A binder at this site on the mycobacterial lipoprotein LppE faces a mixed surface. Tryptophan and proline rings lie among acidic loops, an arginine and polar strand residues, so the binder has to cover nonpolar surface without leaving charged groups stripped of water and unpaired.

Target sequence: MEARTIKVLINGSDTGHHLVDCTQVRWLWTLKTLKDDPGITAQLETGGDVVAKLVQINNLGGFTGTFGQDVTGAAQASLRNGTFTIVGTAVGWYDDKPGERSSARFEIITAC

Starting nanobody (VHH): EVQLVESGGGLVQAGGSLRLSCVASGISIKDNDMAWYRQPPGNERDWVATITPYRTYYADSVKGRFTVSRDNAKNTLYLQMNSLEPEDTATYYCWDYLGEIWGQGTLVTVSS

Backbone model:
């Protein structure tokens, strides 16, 4: 089976090559890097408008943090020509200052 | 709704030990990033320790003396505090990074 990839930018910087596992249960999609740390997990719904639900970032660009719909951070998602795009801001910390609450911009792109 | 309830605080002599507990409901702590903070009397809240599914982090002032851990079956976060010093006197709070929720706190008093 051909390996699938996911592009992850943190604060505009490419975090390198990532393989992705995409799963779908009904309208809920889960997009997950094969490695958990460093890695990401993203969830979105497609049953109407495409809606970002969750983005968890583990040690990418030195950043660990989360977007959660209606809880923390902000994100928008789209699906166009089979490609998911999620752009937003996650709240968390950088590895060199784990006690300092910080944020990072992210962009996640994958065709699964 | 996410709730965090700390317990295990009390009065202890310098050099002693305590174990704090934080029972979570409304989330599974297995997949979440969690932290301990403390607020000494008359001072700002200071970061103590952070645990993720993959990593732990400690403030320099507690390294080697404090250990953060979790029991997934009990959905409980722990802070084992050894070799306690009067400077560790504070109200201790657990923190859920995703929900951005504090517990009520548990008071630790370390006497000379």
């Amino acid at each position: 089976m051909e390996a699938r990839t996911i592009k992850v930018l943190i604060n505009g910087s490419d975090t390198g090559h990532h393989l992705v596992d995409c799963t779908q249960v009904r309208w809920l999609w889960t997009l997950k890097t094969l490695k958990d740390d460093p890695g990401i997990t993203a969830q979105l719904e497609t049953g109407g408008d495409v809606v970002a639900k969750l983005v968890q970032i583990n040690n990418l660009g030195g950043f660990t943090g989360t977007f959660g719909q209606d809880v923390t951070g902000a994100a928008q998602a789209s699906l166009r020509n089979g490609t998911f795009t999620i752009v937003g801001t996650a709240v968390g910390w950088y590895d060199d200052k784990p006690g300092e609450r910080s944020s990072a911009r992210f962009e996640i792109i994958t065709a699964c | 709704e996410v709730q965090l309830v700390e317990s295990g605080g009390g009065l202890v002599q310098a050099g002693g030990s305590l174990r704090l507990s934080c029972v979570a409901s409304g989330i599974s702590i297995k997949d979440n990033d969690m932290a301990w903070y403390r607020q000494p009397p008359g001072n700002e809240r200071d970061w103590v320790a952070t645990i993720t599914p993959y990593r732990t982090y400690y403030a320099d002032s507690v390294k080697g003396r404090f250990t953060v851990s979790r029991d997934n079956a009990k959905n409980t976060l722990y802070l084992q505090m050894n070799s306690l010093e009067p400077e560790d006197t504070a109200t201790y709070y657990c923190w859920d990074y995703l929900g951005e929720i504090w517990g009520q706190g548990t008071l630790v008093t370390v006497s000379s």

Residues are numbered sequentially along each chain, not by an antibody scheme. All structures and binding effects described here are computed predictions rather than measurements.

Initially, the binder's Asp33, Thr50, Thr52, Tyr57 and Tyr97 surround target Trp93, while framework Trp47 rests on target Pro98 and Gly99. Binder Tyr54 and Arg55 face the target's Asp36–Asp37 loop, and binder Glu100 reaches target Thr72 and Arg101. Each mutant is built on the working design, the best sequence up to that point.

## Isoleucines at 54 and 57

When Tyr54→Ile and Tyr57→Ile are introduced together in CDR2, the predicted complex is much weaker. Tyr54 lies against target Asp36, Asp37 and Asn58, while Tyr57 touches target Trp93 and Pro98 and hydrogen-bonds to Asp95. The mutant has no reliable pose, and the loss cannot be assigned to either mutation. Both are discarded.

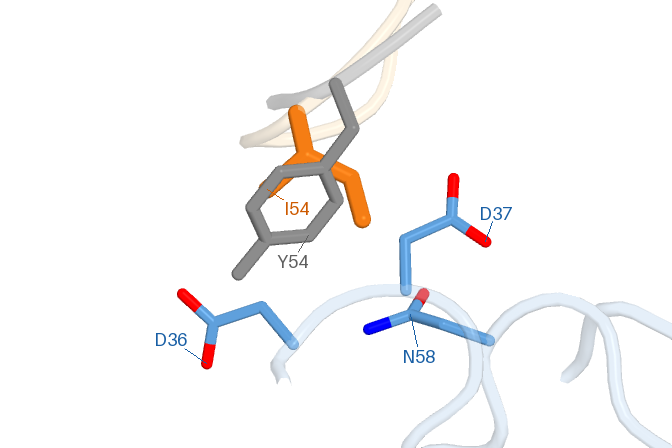
Tyr54→Ile beside target Asp36, Asp37 and Asn58, with the old side chain gray, the new one orange and target residues blue. In every panel, a dashed line is a polar contact in that particular model; the discussion ignores those that don't recur across predictions.

## Phenylalanine at 57

As long as Tyr57→Phe is included, the binder is expected to outbind the working design. Removing the hydroxyl ends the hydrogen bond to target Asp95, and the ring now rests on Asp95 and Pro98. Elsewhere, binder Tyr54 and Arg55 gain hydrogen bonds to target Asp36 and Thr64 respectively, while binder Glu100 loses its bond to target Thr72. The hydroxyl seems dispensable, and its removal may let CDR2 settle differently. Phe57 is carried forward.

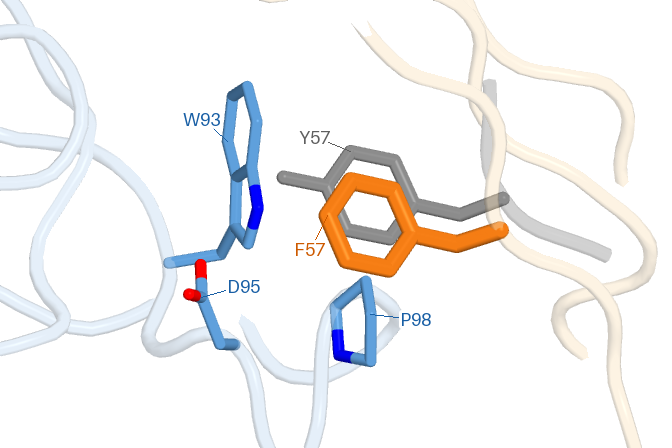
Tyr57→Phe with target Trp93, Asp95 and Pro98.

## Threonine at 54

Relative to the working design, Tyr54→Thr makes the predicted interaction weaker. Tyrosine hydrogen-bonds to target Asp36 and also touches Asp37 and Asn58, whereas threonine touches and hydrogen-bonds to Asp37 alone. Its branched, partly nonpolar side chain may sit awkwardly against this acidic loop. Tyr54 stays.

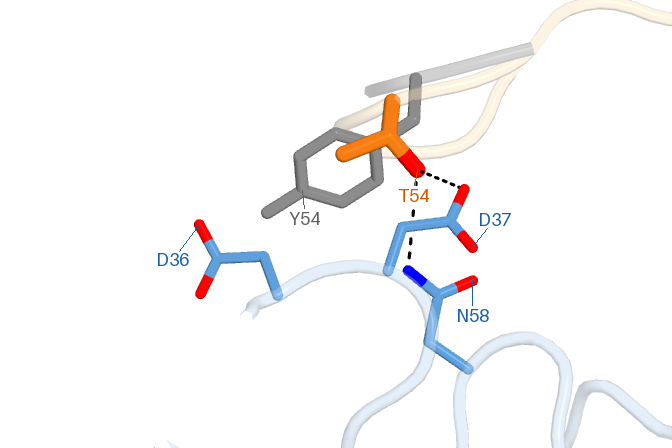
Tyr54→Thr with target Asp36, Asp37 and Asn58.

## Phenylalanine at 55

Against LppE, the Arg55→Phe mutant performs far worse than the working design in the prediction. This CDR2 arginine forms salt bridges with target Asp37 and Asp95, hydrogen-bonds to Thr64 and leans on Asn59. With phenylalanine, no dependable complex emerges, probably because a neutral ring cannot pair with the carboxylates. Arg55 is retained.

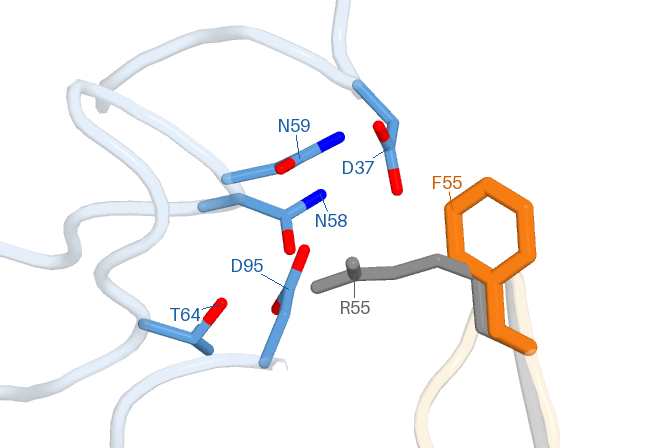
Arg55→Phe, laid onto the earlier design's pose, with target Asp37, Asn58, Asn59, Thr64 and Asp95.

## Leucine at 55

When Arg55→Leu is introduced, the modelled complex is much weaker. Leucine can mimic part of arginine's hydrocarbon stem, but offers no charge for target Asp37 and Asp95 and no donor for Thr64. The binder again cannot be placed with confidence, which suggests that the guanidinium group is what matters. The mutation is dropped.

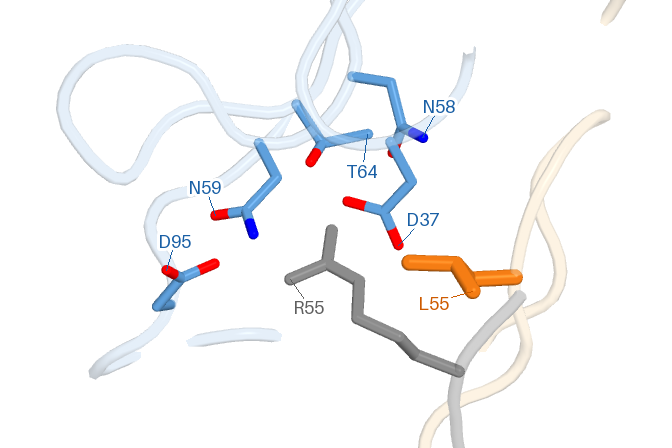
Arg55→Leu with target Asp37, Asn58, Asn59, Thr64 and Asp95.

## Glutamine at 97

With Tyr97→Gln in CDR3, the binder is predicted to underperform the working design badly. Tyr97 lies against target Trp93 and hydrogen-bonds to the backbone of target Pro98. Glutamine can also form hydrogen bonds, but lacks a broad, rigid face to set against the indole, which may be why the pose becomes uncertain. Tyr97 remains.

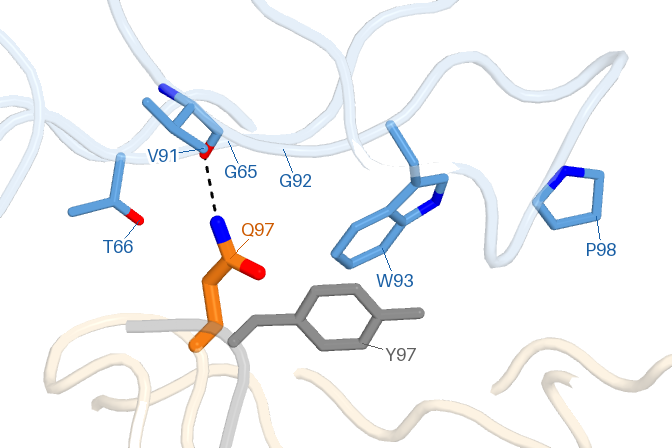
Tyr97→Gln with target Gly65, Thr66, Val91, Gly92, Trp93 and Pro98.

## Leucines at 52 and 54

Relative to the working design, Thr52→Leu with Tyr54→Leu makes the computed interaction far weaker. In CDR2, Thr52 touches target Trp93 and Tyr54 covers target Asp36, Asp37 and Asn58. The double mutant yields no trustworthy pose. Crowding at the tryptophan and hydrocarbon beside the aspartates are both plausible causes, which this mutant cannot separate. Neither mutation is kept.

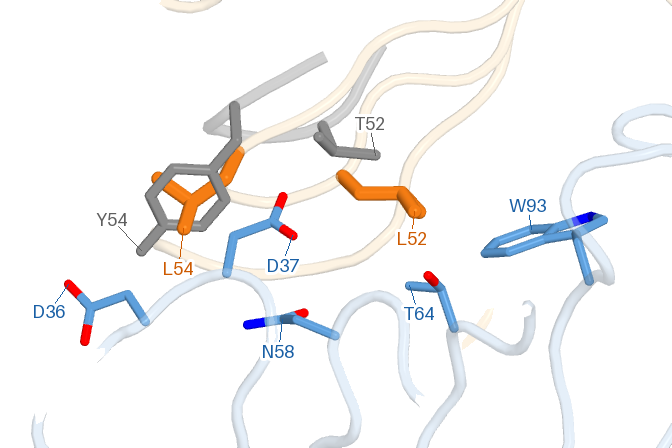
Thr52→Leu and Tyr54→Leu with target Asp36, Asp37, Asn58, Thr64 and Trp93.

## Aspartate at 54

The Tyr54→Asp mutant performs on par with the working design in the prediction. It gives up tyrosine's contacts with target Asp36 and Asn58 and touches only Asp37, bringing like charges close together. The contacts do not explain why this is tolerated, though water may screen the repulsion. With no gain, Tyr54 stays.

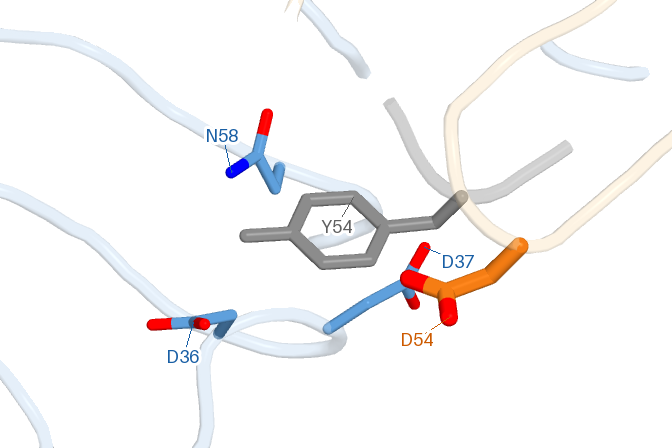
Tyr54→Asp with target Asp36, Asp37 and Asn58.

## Serine at 54

When Tyr54→Ser is introduced, predicted binding is essentially no different. Serine trades the ring's packing and the hydrogen bond to target Asp36 for a hydrogen bond to target Asp37. The ring therefore appears optional. Threonine makes a similar bond yet fares worse, so its extra methyl group may be the liability. The working design is unchanged.

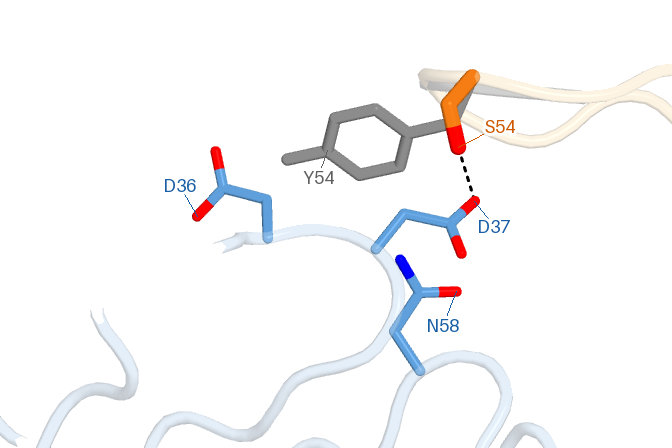
Tyr54→Ser with target Asp36, Asp37 and Asn58.

## Aspartate at 28 and asparagine at 33

With Ser28→Asp and Asp33→Asn both in CDR1, the binder is expected to outbind the working design. Position 28 makes no lasting target contact before or after. Asp33 only grazes target Thr64 and Trp93, whereas Asn33 settles against Trp93, perhaps because a neutral amide is easier to bury than a carboxylate.

Binder Glu100 also touches target Thr72 and regains its hydrogen bond there. Meanwhile, binder Tyr54 loses its bond to target Asp36, and binder Tyr37 and Tyr97 lose theirs to the backbone of target Gly99 and Pro98 respectively. Neither mutation is tested alone, so the credit belongs to the pair, and both are carried forward.

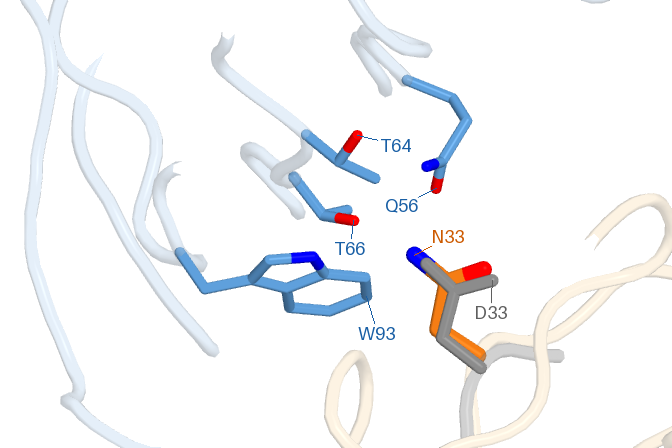
Asp33→Asn with target Gln56, Thr64, Thr66 and Trp93.

## Tryptophan at 100

Relative to the working design, Glu100→Trp in CDR3 makes the predicted interaction much weaker. Glutamate touches and hydrogen-bonds to target Thr72 and forms a salt bridge with target Arg101. Tryptophan instead lies against target Val91 and Arg101, and that packing apparently cannot repay the lost polar interactions. Glu100 is retained.

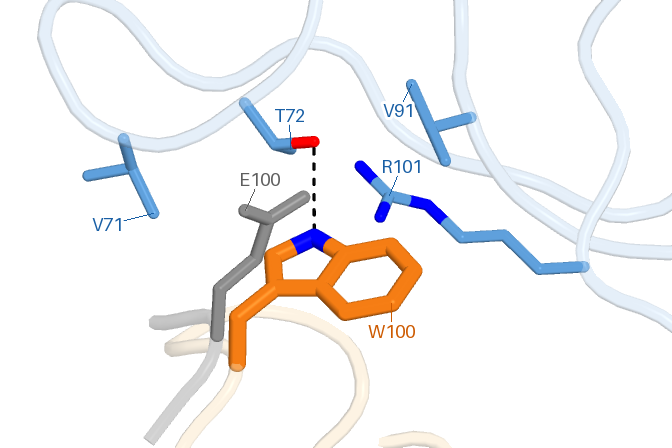
Glu100→Trp with target Val71, Thr72, Val91 and Arg101.

## Leucine at 54

Against LppE, the single Tyr54→Leu mutant is computed to perform far worse than the working design. Leucine touches target Asp36 and Asp37 just as tyrosine does, while binder Arg55 exchanges its contact with target Asn59 for a hydrogen bond to Asn58. These modest changes hardly explain so large a loss. Given the tolerance for serine and aspartate, leucine may be shielding the carboxylates from water with no polar group to compensate. Tyr54 stays.

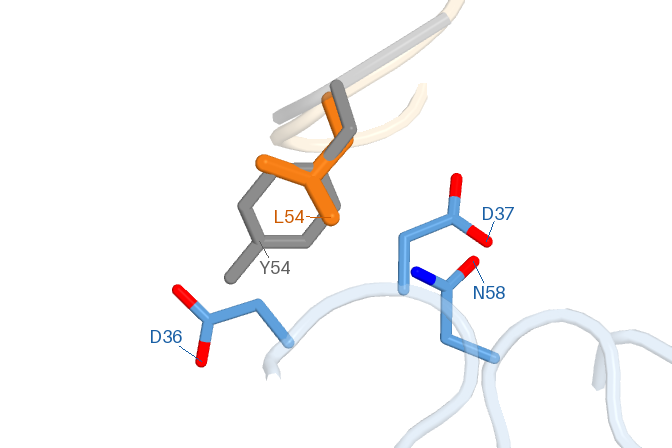
Tyr54→Leu with target Asp36, Asp37 and Asn58.

## Asparagine at 55 and serine at 97

When Arg55→Asn and Tyr97→Ser are introduced together, the predicted complex is much weaker. The first removes the CDR2 charge that pairs with target Asp37 and Asp95, and the second removes the CDR3 ring beside target Trp93. No convincing pose remains. Earlier single mutants show that both positions are sensitive, so either could be responsible. Both mutations are discarded.

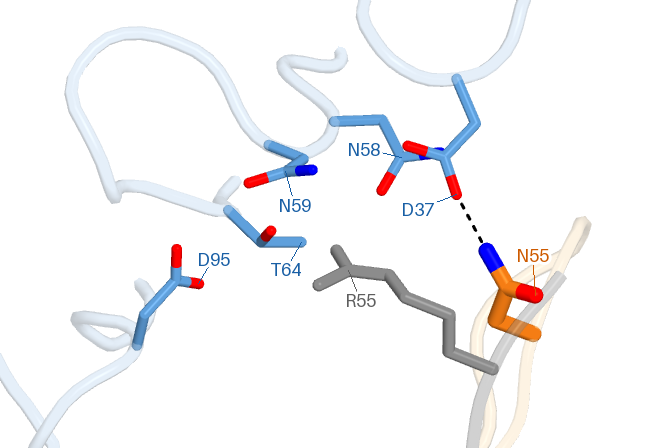
Arg55→Asn with target Asp37, Asn58, Asn59, Thr64 and Asp95.

## Aspartate at 100

As long as Glu100→Asp is included, the binder is expected to underperform the working design. Aspartate keeps the salt bridge with target Arg101, which binder Trp95 now also touches, but loses all contact with target Thr72. Charge alone seems insufficient, and glutamate's extra methylene probably supplies the reach to Thr72. Glu100 remains.

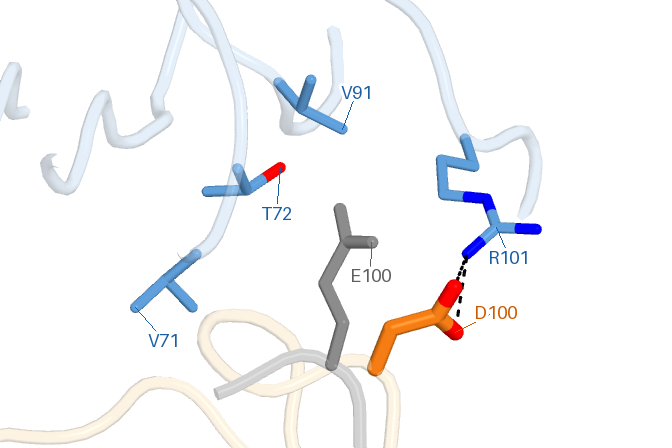
Glu100→Asp with target Val71, Thr72, Val91 and Arg101.

## Leucine at 97

Relative to the working design, Tyr97→Leu makes the modelled interaction far weaker. Tyrosine's contact with target Trp93 gives way to a complex with no reliable geometry. Since neither polar glutamine nor hydrophobic leucine substitutes for it, the flat aromatic shape is probably what this position needs. Tyr97 is kept.

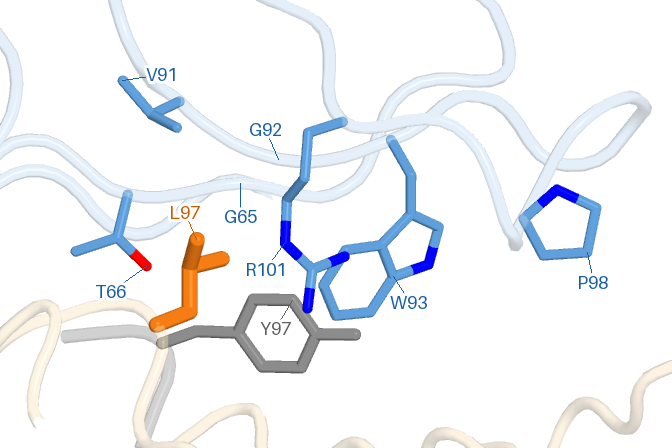
Tyr97→Leu with target Gly65, Thr66, Val91, Gly92, Trp93, Pro98 and Arg101.

## Asparagine at 99

The Gly99→Asn mutant performs better than the working design in the prediction. This CDR3 position only brushes target Val71, both as glycine and as asparagine, so direct contacts do not explain the gain. Replacing a flexible glycine may steady the loop that carries binder Tyr97 and Glu100. Asn99 is carried forward.

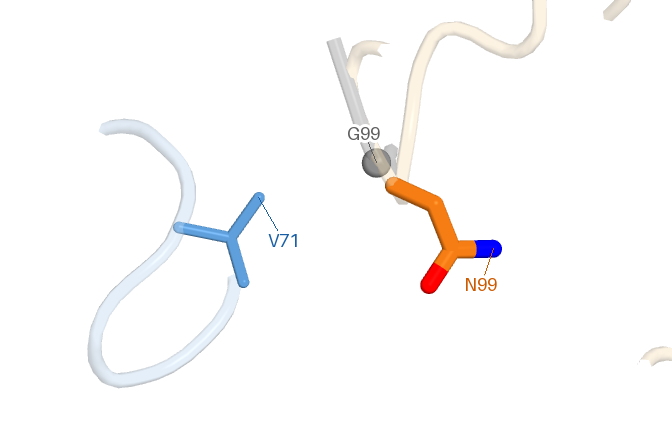
Gly99→Asn with target Val71.

## What the target wants

The best design overall combines Ser28→Asp, Asp33→Asn, Tyr57→Phe and Gly99→Asn. It is predicted to bind far better than the starting nanobody, and its interface is modelled with confidence.

Final sequence: EVQLVESGGGLVQAGGSLRLSCVASGIDIKDNNMAWYRQPPGNERDWVATITPYRTFYADSVKGRFTVSRDNAKNTLYLQMNSLEPEDTATYYCWDYLNEIWGQGTLVTVSS

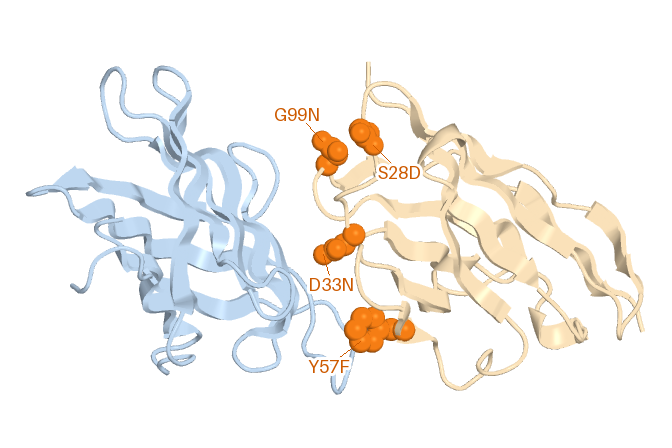
The whole final complex, with the target pale blue, the binder pale orange and side chains that differ from the start as orange spheres.

The predictions favor a close-fitting collar around target Trp93, formed by binder Asn33, Thr50, Thr52, Phe57 and Tyr97. Position 97 appears to need an aromatic ring, and 57 does better with phenylalanine than tyrosine. Asn33 is supported only together with Asp28, while Thr50, Thr52 and framework Trp47 are never varied alone.

Around that collar, the predictions favor arginine at binder position 55, pairing with target Asp37 and Asp95, and glutamate at 100, long enough to hydrogen-bond to target Thr72. The glutamate's salt bridge with target Arg101 is not evident in the final model. Binder position 54 accepts tyrosine, serine or aspartate, and 99 prefers asparagine to glycine.

The changes to avoid, by these predictions, are leucine or threonine at 54, hydrophobic replacements for Arg55, nonaromatic residues at 97, and either a shorter acid or a bulky ring at 100.